# Fitting a minibinder to a zinc-binding dehydrogenase

How does a small protein grip a surface of arginines, small polar side chains and exposed backbone? Water already suits these groups, so a binder must compensate for the water it displaces. That is the problem at this site on a zinc-binding dehydrogenase from Chloroflexota.

Target sequence: MRAARVTAFGPVEDIKVAEVERPVPASGQVLVRIAAAGVNFADTGMVRGTARRSEPPFSPGVEAAGVIEEANGAAADLVPGTRVVYWDPVPAAFAEYAVVDGWRCVPVPDDVPDDVAVALMVQGATAHYLTHDVSHLAAGQSCLVYSAAGGVGHLIVQIARMLGARPLAVVGSDDKAALVRELGADVVINRTTQNVLEATRAATAGEGADAVYDAVGAATIEASLRATRKGGICVLYGGASGPVSEIPDELTTGITYQRTGLATYLADAEAFRGRMAQLFAWYREGKVVPRVGGTYSLDQTGEALAAIASGQTTGKLIIKP

Starting minibinder, 63 residues: MLSKEERETLVKLIAIDLGIEEDEEIIKLLLKDFEENSIEDVIEKFKKRFDGFELVIKKFKNR

Co-folded model of the target and the binder:
């Protein structure tokens, strides 16, 4: 099979496609013929070696949609010909085929395209747990959304609007402002021309947001903490500008500050299937519609990774092997 | 008390599950705290700030 291969940790631009042996599903696994693989910012760290989940050689990519080619003792509904979407923190998805544990696989409804299904997997499940399990976002509450035109951010804006909340969308350019307003942003903050903290306070009667969802980290976390109203929650779920060091106690006084990860909210088959069923339902109702911001061939894996590393993309990036 | 190998395995699981793999300072702090303190004391210290911290520890104990 053809696969993008990391033979040594290094620049994302250096990744090449190679012929490798097709994997064989062990007991409880399925072999997926991949139709669409999702690109996430975290993939860049795995290729560069700053996040060492696998040692070279390996194929990057932690999520895909495709068709079960072969099943080995997986669940009764996971048979050859079934369309599925999955997430696996062990990278393998930038390839023509991957093996994955059956419990990580969710059948995809016939009316959901593969690129939509994978756009709703990692990024959709992240937006879902941030707004529901972590912050319990409610009607009338305000939420500050960093990278609001990005993969997770644009889904948070839509979920917040659907819940009757007030999304305060942070963008890096004015051309992204029209997108996030269309998706349901109550207020748009251009971080290159406005102070995010001041704009947030102005939009919230001086008090700050009920919830703050920070994907950026080092460059924003102090402003995010100060932008959280007393009794509110600031959630750090990414680090696109670098890691966050120890926070002075004074910045977290009177607020909840939490760091989160996806594995907690996709811990078993019930969590996978239940969370995705809700996201598929919202998509089919037209309430949460992922934007595909770029589509790449397997040979363009380096270009896709460079694009997401640039911070200039919108929506979900997809690799079609 | 956890062995050095057990501490390294646990902290790697925490780092992956909580999305902090690139946070070298926090990783070093976790390794030191698990070396110097009981698992229960480390849970109490970190569970408020790290959502899912207790769940990762339960997964580790059940492996």
């Amino acid at each position: 099979m053809r696969a993008a291969r990391v033979t040594a940790f290094g620049p994302v631009e250096d990744i090449k496609v190679a012929e490798v042996e097709r994997p064989v599903p062990a007991s409880g696994q399925v072999l997926v013929r991949i139709a669409a693989a999702g690109v996430n910012f975290a993939d860049t760290g795995m290729v560069r070696g700053t996040a060492r989940r696998s040692e070279p050689p390996f194929s990057p990519g932690v999520e895909a949609a495709g068709v079960i080619e072969e099943a080995n003792g997986a669940a009764a509904d996971l048979v050859p010909g079934t369309r599925v979407v999955y997430w696996d923190p062990v990278p393998a998805a930038f390839a023509e085929y991957a093996v994955v544990d059956g419990w990580r696989c969710v059948p995809v409804p016939d009316d959901v395209p593969d690129d939509v299904a994978v756009a709703l997997m990692v990024q959709g499940a992240t937006a879902h747990y941030l707004t529901h399990d972590v912050s319990h976002l409610a009607a009338g509450q305000s939420c500050l959304v960093y990278s609001a035109a990005g993969g997770v951010g644009h889904l948070i804006v839509q979920i917040a609007r659907m819940l009757g909340a007030r999304p305060l969308a942070v963008v890096g350019s004015d051309d992204k402002a029209a997108l996030v307003r269309e998706l349901g942003a109550d207020v748009v903050i251009n971080r290159t021309t406005q102070n995010v903290l001041e704009a947030t306070r102005a939009a919230t009667a001086g008090e700050g947001a009920d919830a703050v969802y920070d994907a950026v980290g080092a460059a924003t976390i102090e402003a995010s903490l100060r932008a959280t109203r007393k009794g509110g929650i600031c959630v750090l779920y990414g680090g696109a500008s670098g890691p966050v060091s120890e926070i002075p106690d004074e910045l977290t006084t009177g607020i909840t500050y939490q760091r989160t990860g996806l594995a907690t909210y996709l811990a078993d088959a019930e969590a996978f299937r239940g969370r995705m069923a809700q996201l598929f339902a919202w998509y089919r109702e037209g309430k949460v519609v992922p934007r595909v911001g770029g589509t790449y061939s397997l040979d363009q894996t380096g270009e896709a990774l460079a694009a997401i590393a640039s911070g200039q993309t919108t929506g979900k990036l997809i690799i079609k092997p | 008390m956890l062995s050095k190998e057990e501490r390294e395995t646990l902290v790697k699981l925490i780092a992956i599950d909580l999305g902090i793999e690139e946070d070298e300072e926090i990783i070093k702090l976790l390794l030191k705290d698990f070396e110097e303190n009981s698992i229960e004391d480390v849970i109490e210290k970190f569970k408020k700030r790290f959502d899912g911290f207790e769940l990762v520890i339960k997964k580790f104990k059940n492996r």

All structures and shifts in binding here come from computation, not experiment. Each variant changes the binder and is compared with the baseline, the best design so far.

## The first two helices and their connecting loop

Q: Ile20 grazes the target's Arg259, and Glu25 its Ser245. What happens with Ile20 to Ser and Glu25 to Asn?

A: Predicted binding is greatly reduced, and no reliable bound arrangement emerges. Losing hydrophobic bulk or negative charge could matter, but such light contacts explain little.

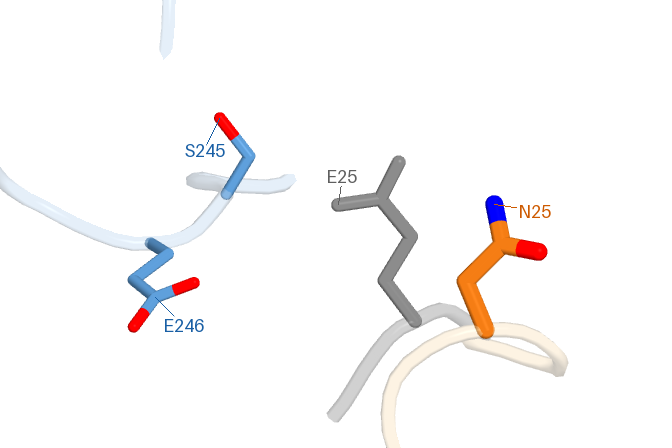
Glu25 to Asn, overlaid on the earlier pose, with the old side chain gray, the new one orange, and target Ser245 and Glu246 blue. In every panel, a dashed line is a polar contact in that particular model; only those that persist from model to model count as bonds in the text.

Q: What about Lys12 to Met, Leu18 to Phe and Glu21 to Asp? Lys12 brushes target Arg52, and Leu18 skims target Thr260, Gly261 and Thr264. Glu21 rests against target Ala51 and forms a salt bridge with Arg53.

A: The calculation strongly disfavors them and cannot place the binder confidently. The shorter Asp may struggle to reach the arginine, though any of the changes could be responsible.

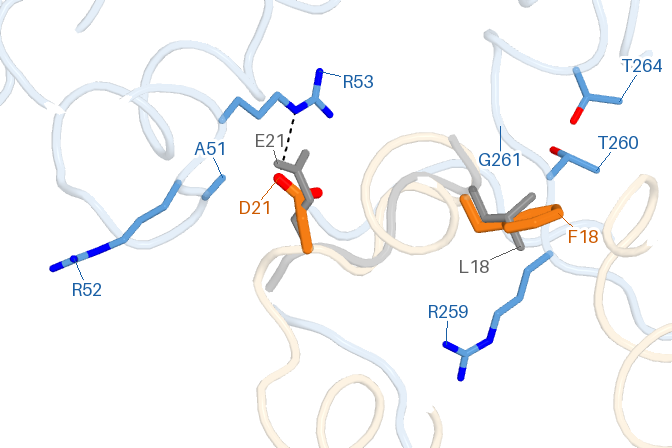
Glu21 to Asp and Leu18 to Phe, with target Ala51, Arg53, Arg259 and Thr260.

Q: Asp17 lies against target Ala263, Ile26 grazes target Val244 and Arg259, and Leu55 meets target Thr264. How do Asp17 to Glu, Ile26 to Val and Leu55 to Pro fare?

A: The predicted effect is strongly negative, with no dependable pose. Proline lacks a backbone NH and may disrupt the fourth helix, but its effect is not isolated.

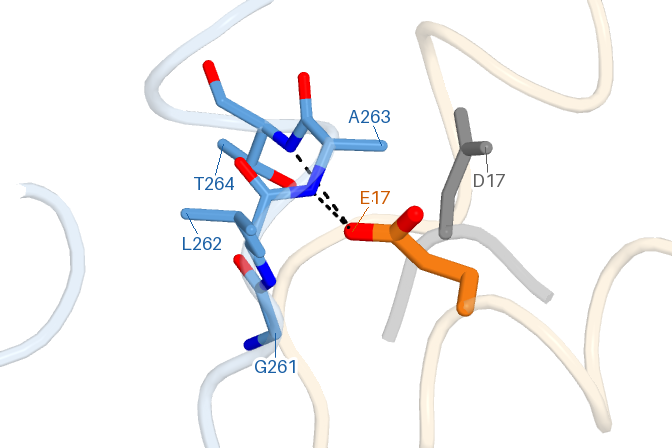
Asp17 to Glu beside target Gly261 through Thr264.

Q: Leu18 only skims target Thr260, Gly261 and Thr264. What does Leu18 to Tyr do?

A: Predicted binding is improved, and this becomes the baseline. Tyr18 settles against target Arg259 and Thr260, while binder Asp23 loses its salt bridge to that arginine. A broad ring with a polar tip plausibly suits this polar surface. The earlier Phe came with other changes, so the hydroxyl's importance is unknown.

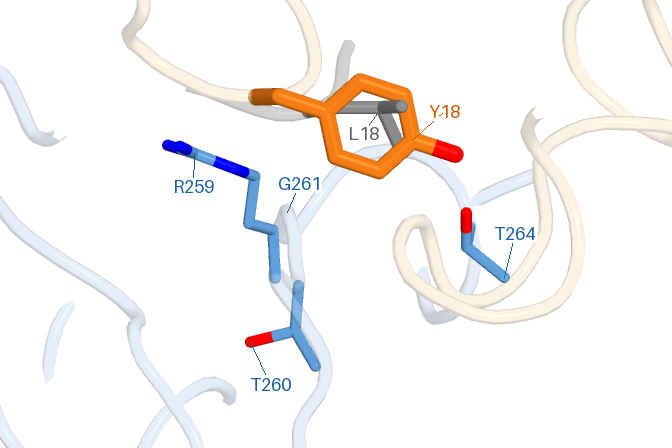
Leu18 to Tyr with target Arg259, Thr260, Gly261 and Thr264.

Q: What follows from Glu21 to Phe, Ile26 to Tyr and Leu55 to Gln? Glu21 pairs with target Arg53, Ile26 brushes target Val244 and Arg259, and Leu55 now just reaches target Thr264.

A: This variant is predicted to bind much more weakly. Phe21 still meets target Ala51 and Arg53, but without a salt bridge. Tyr26 leans on target Ser245, Gln55 grazes target Thr264 and Ala267, and binder Arg49 loses its hydrogen bond and packing with target Thr252. The rings may fail to repay the lost polar interactions.

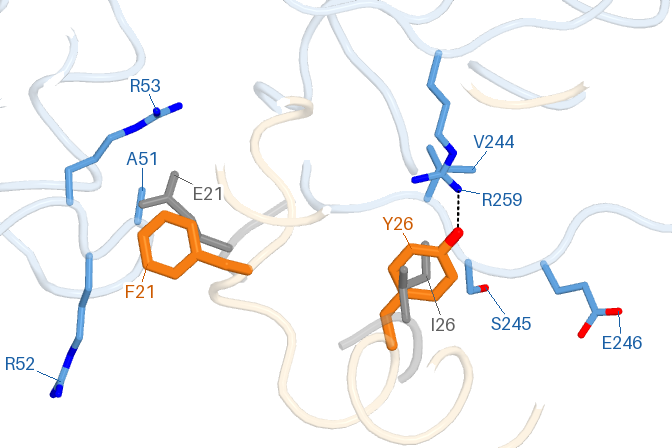
Glu21 to Phe and Ile26 to Tyr, with target Ala51, Arg53, Val244 and Ser245.

## Around the target's exposed strand

Q: Binder Asp51 makes a backbone-to-backbone hydrogen bond with target Arg259, sits against Gln258 and Thr260, and hydrogen-bonds to Tyr265. Ile26 skims target Val244 and Arg259. What of Ile26 to Leu with Asp51 to Glu?

A: Predicted binding is sharply reduced, and the pose becomes uncertain. Both changes preserve chemical character, suggesting that length or branching matters at one or both positions.

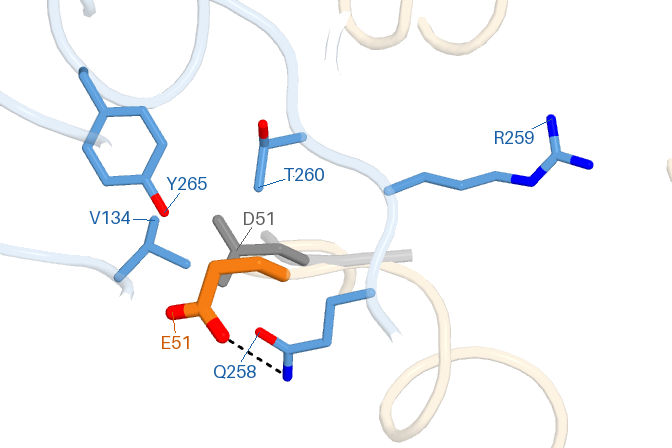
Asp51 to Glu among target Gln258, Arg259, Thr260 and Tyr265.

Q: And Asp17 to Tyr, Asp51 to Trp and Leu55 to Val? On the target, Asp17 meets Ala263, Asp51 bonds to Arg259 and Tyr265, and Leu55 brushes Thr264.

A: The combination is heavily disfavored by the calculation, which finds no convincing complex. Like Glu, Trp may be too large for Asp51's niche, though neither is tried alone.

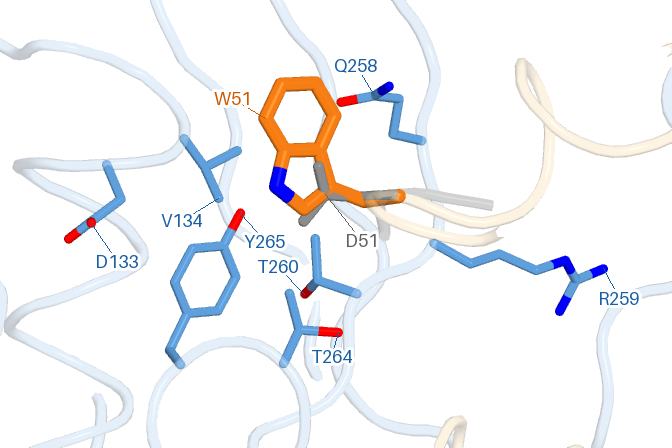
Asp51 to Trp, overlaid on the earlier pose, with target Val134, Gln258, Thr260 and Tyr265.

Q: Binder Phe50 lies against target Arg259. How does Phe50 to Glu fare?

A: It has a large negative predicted effect, leaving no trustworthy pose. Although Glu could in principle pair with arginine, the ring probably supplies packing or loop support that charge cannot replace.

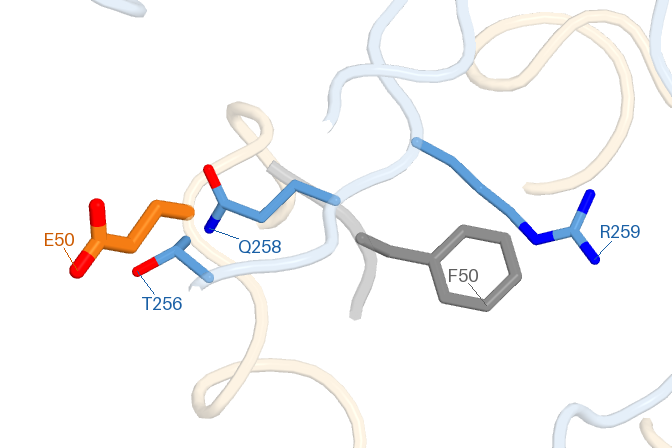
Phe50 to Glu, overlaid on the earlier pose, with target Thr256, Gln258 and Arg259.

Q: Asp23 rests against target Pro243. What does Asp23 to Met do?

A: The variant is predicted to bind far more weakly, and its placement is unresolved. The baseline already lacks Asp23's salt bridge, so the contacts offer little explanation. Perhaps Asp helps shape the binder's loop.

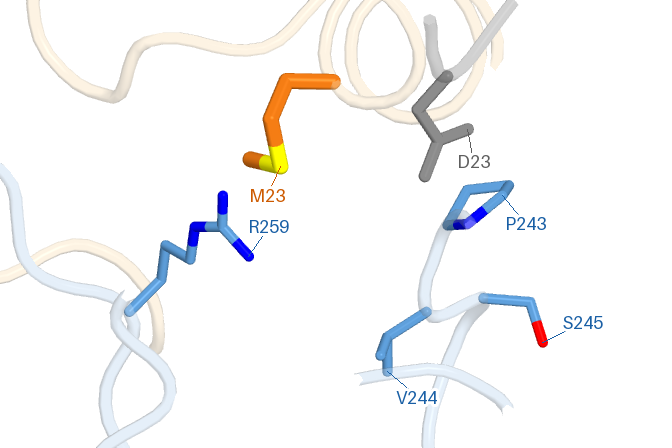
Asp23 to Met near target Pro243, Val244, Ser245 and Arg259.

Q: Glu21 pairs with target Arg53, and Glu25 grazes target Ser245. Binder Arg49 hydrogen-bonds to target Thr252, lies against Tyr257 and pairs backbones with Arg259. What happens with Glu21 to Ala, Glu25 to Gln and Arg49 to Ala?

A: Predicted binding is greatly reduced, with no settled pose. Alanine can keep a backbone bond, but stripping side-chain contacts from separate patches is probably costly.

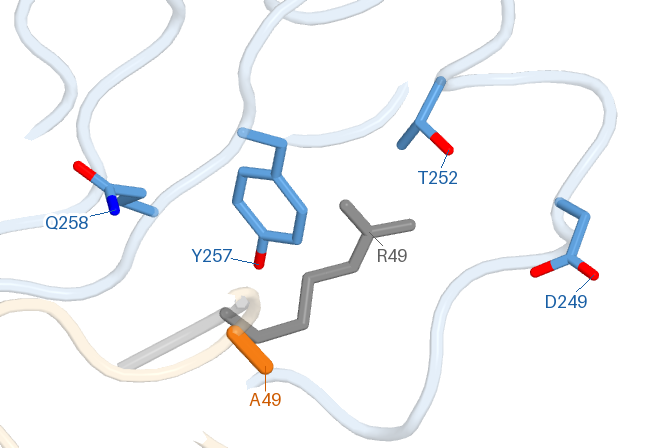
Arg49 to Ala, overlaid on the earlier pose, with target Asp249, Thr252, Tyr257 and Gln258.

## The flanks near target Ala263 and Arg53

Q: Asp33 has no lasting target contact, and Lys59 just reaches target Ala263. What about Asp33 to Asn with Lys59 to Arg?

A: The predicted effect is positive, and both enter the baseline. Arg59 lightly touches target Ala263, Thr264 and Ala267. Its broader tip may help, though Asn33 could also contribute.

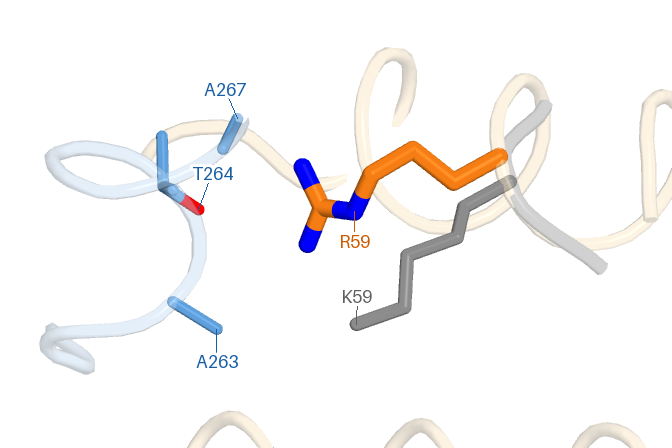
Lys59 to Arg beside target Ala263, Thr264 and Ala267.

Q: How do Lys12 to Ser, Ile20 to Val and Glu21 to Val fare? Lys12 and Ile20 brush target Arg52 and Arg259 respectively, while Glu21 pairs with target Arg53.

A: They are strongly disfavored by the calculation, and no clear pose remains. Removing Glu21's charge is a plausible cause, entangled with the other changes.

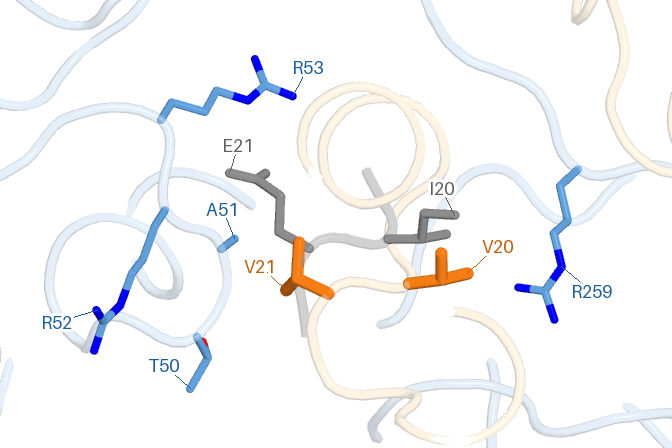
Glu21 to Val and Ile20 to Val, with target Ala51, Arg52, Arg53 and Arg259.

Q: Arg59 skims target Ala263, Thr264 and Ala267. What does Arg59 to Asn do?

A: Predicted binding is reduced, so Arg stays. Asn59 makes no persistent target contact, suggesting that this position needs the reach that Lys and Arg offer.

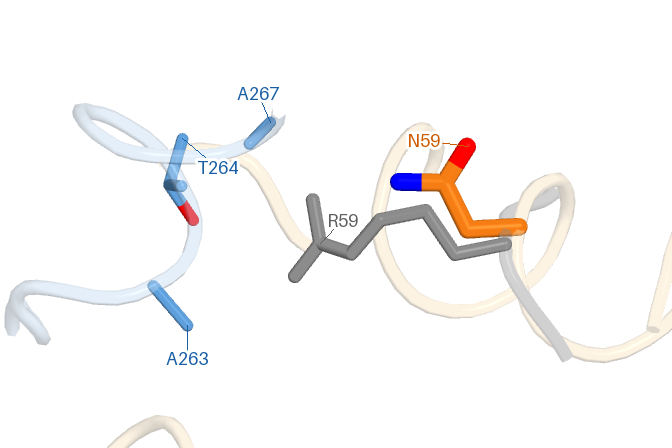
Arg59 to Asn with target Ala263, Thr264 and Ala267.

Q: Glu21 meets target Ala51 and Arg53, while Glu22 hydrogen-bonds to target Thr50 and rests against Ala51. What follows from Glu21 to Val and Glu22 to Asp?

A: The variant is predicted to bind much more weakly. Val21 keeps only target Ala51, and Asp22 merely grazes target Thr50 and Pro243. Binder Asp17 gains a hydrogen bond to the backbone of target Ala263, apparently too little to offset the lost polar contacts.

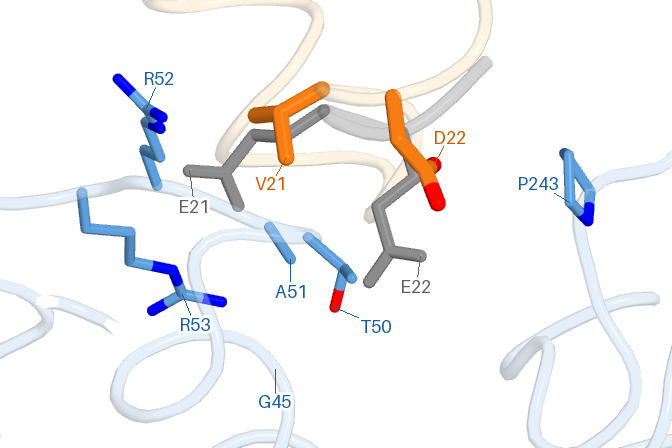
Glu21 to Val and Glu22 to Asp, with target Thr50, Ala51, Arg53 and Pro243.

Q: Leu13, Gly19 and Glu54 all lack sustained target contacts. What happens with Leu13 to Phe, Gly19 to Asn and Glu54 to Asp?

A: The calculation favors the set, making it the baseline. Asn19 hydrogen-bonds to target Arg53, while Phe13 and Asp54 have no steady target partner. Binder Arg59 settles onto target Ala263, and Glu22 loses its packing against target Ala51. An amide is a good acceptor for arginine and may explain the gain, but no variant separates these changes.

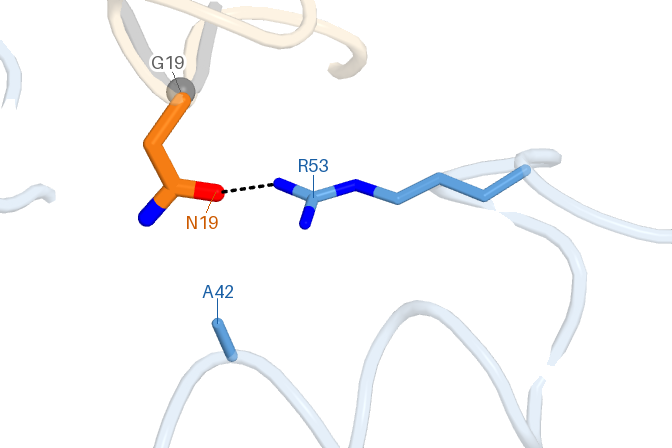
Gly19 to Asn with target Ala42 and Arg53.

## What this target wants

The best design carries Leu13 to Phe, Leu18 to Tyr, Gly19 to Asn, Asp33 to Asn, Glu54 to Asp and Lys59 to Arg. Its interface is confidently modelled, and predicted binding is greatly improved over the start.

Final sequence: MLSKEERETLVKFIAIDYNIEEDEEIIKLLLKNFEENSIEDVIEKFKKRFDGFDLVIKRFKNR

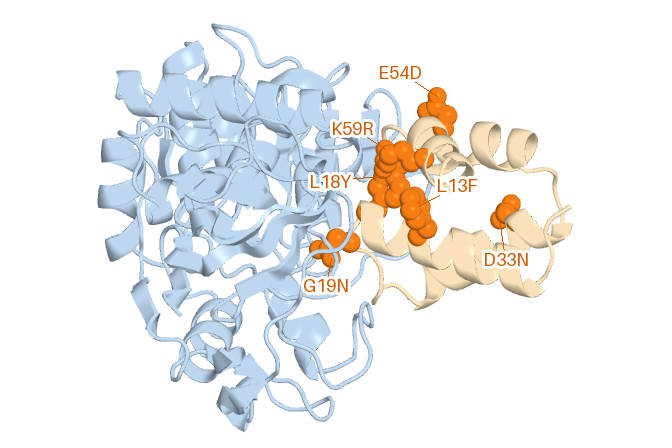
The final complex, target pale blue and binder pale orange, with side chains that differ from the start as orange spheres.

Along the target's strand, the predictions favor backbone pairing with Arg259 through binder positions 49 and 51. They favor keeping a long Arg at 49, an aromatic ring at 50 and a short Asp at 51, with Tyr18 adding packing against the same target arginine.

On the flanks, they favor polar partners with enough reach: Glu21 and probably Asn19 for target Arg53, Glu22 for target Thr50, and Arg59 for target Ala263.

The clearest things to avoid in the binder are Glu at 50, Met at 23 and, less severely, Asn at 59. Every variant replacing Glu21 or Asp51 is also strongly disfavored by the calculation, though always alongside other changes.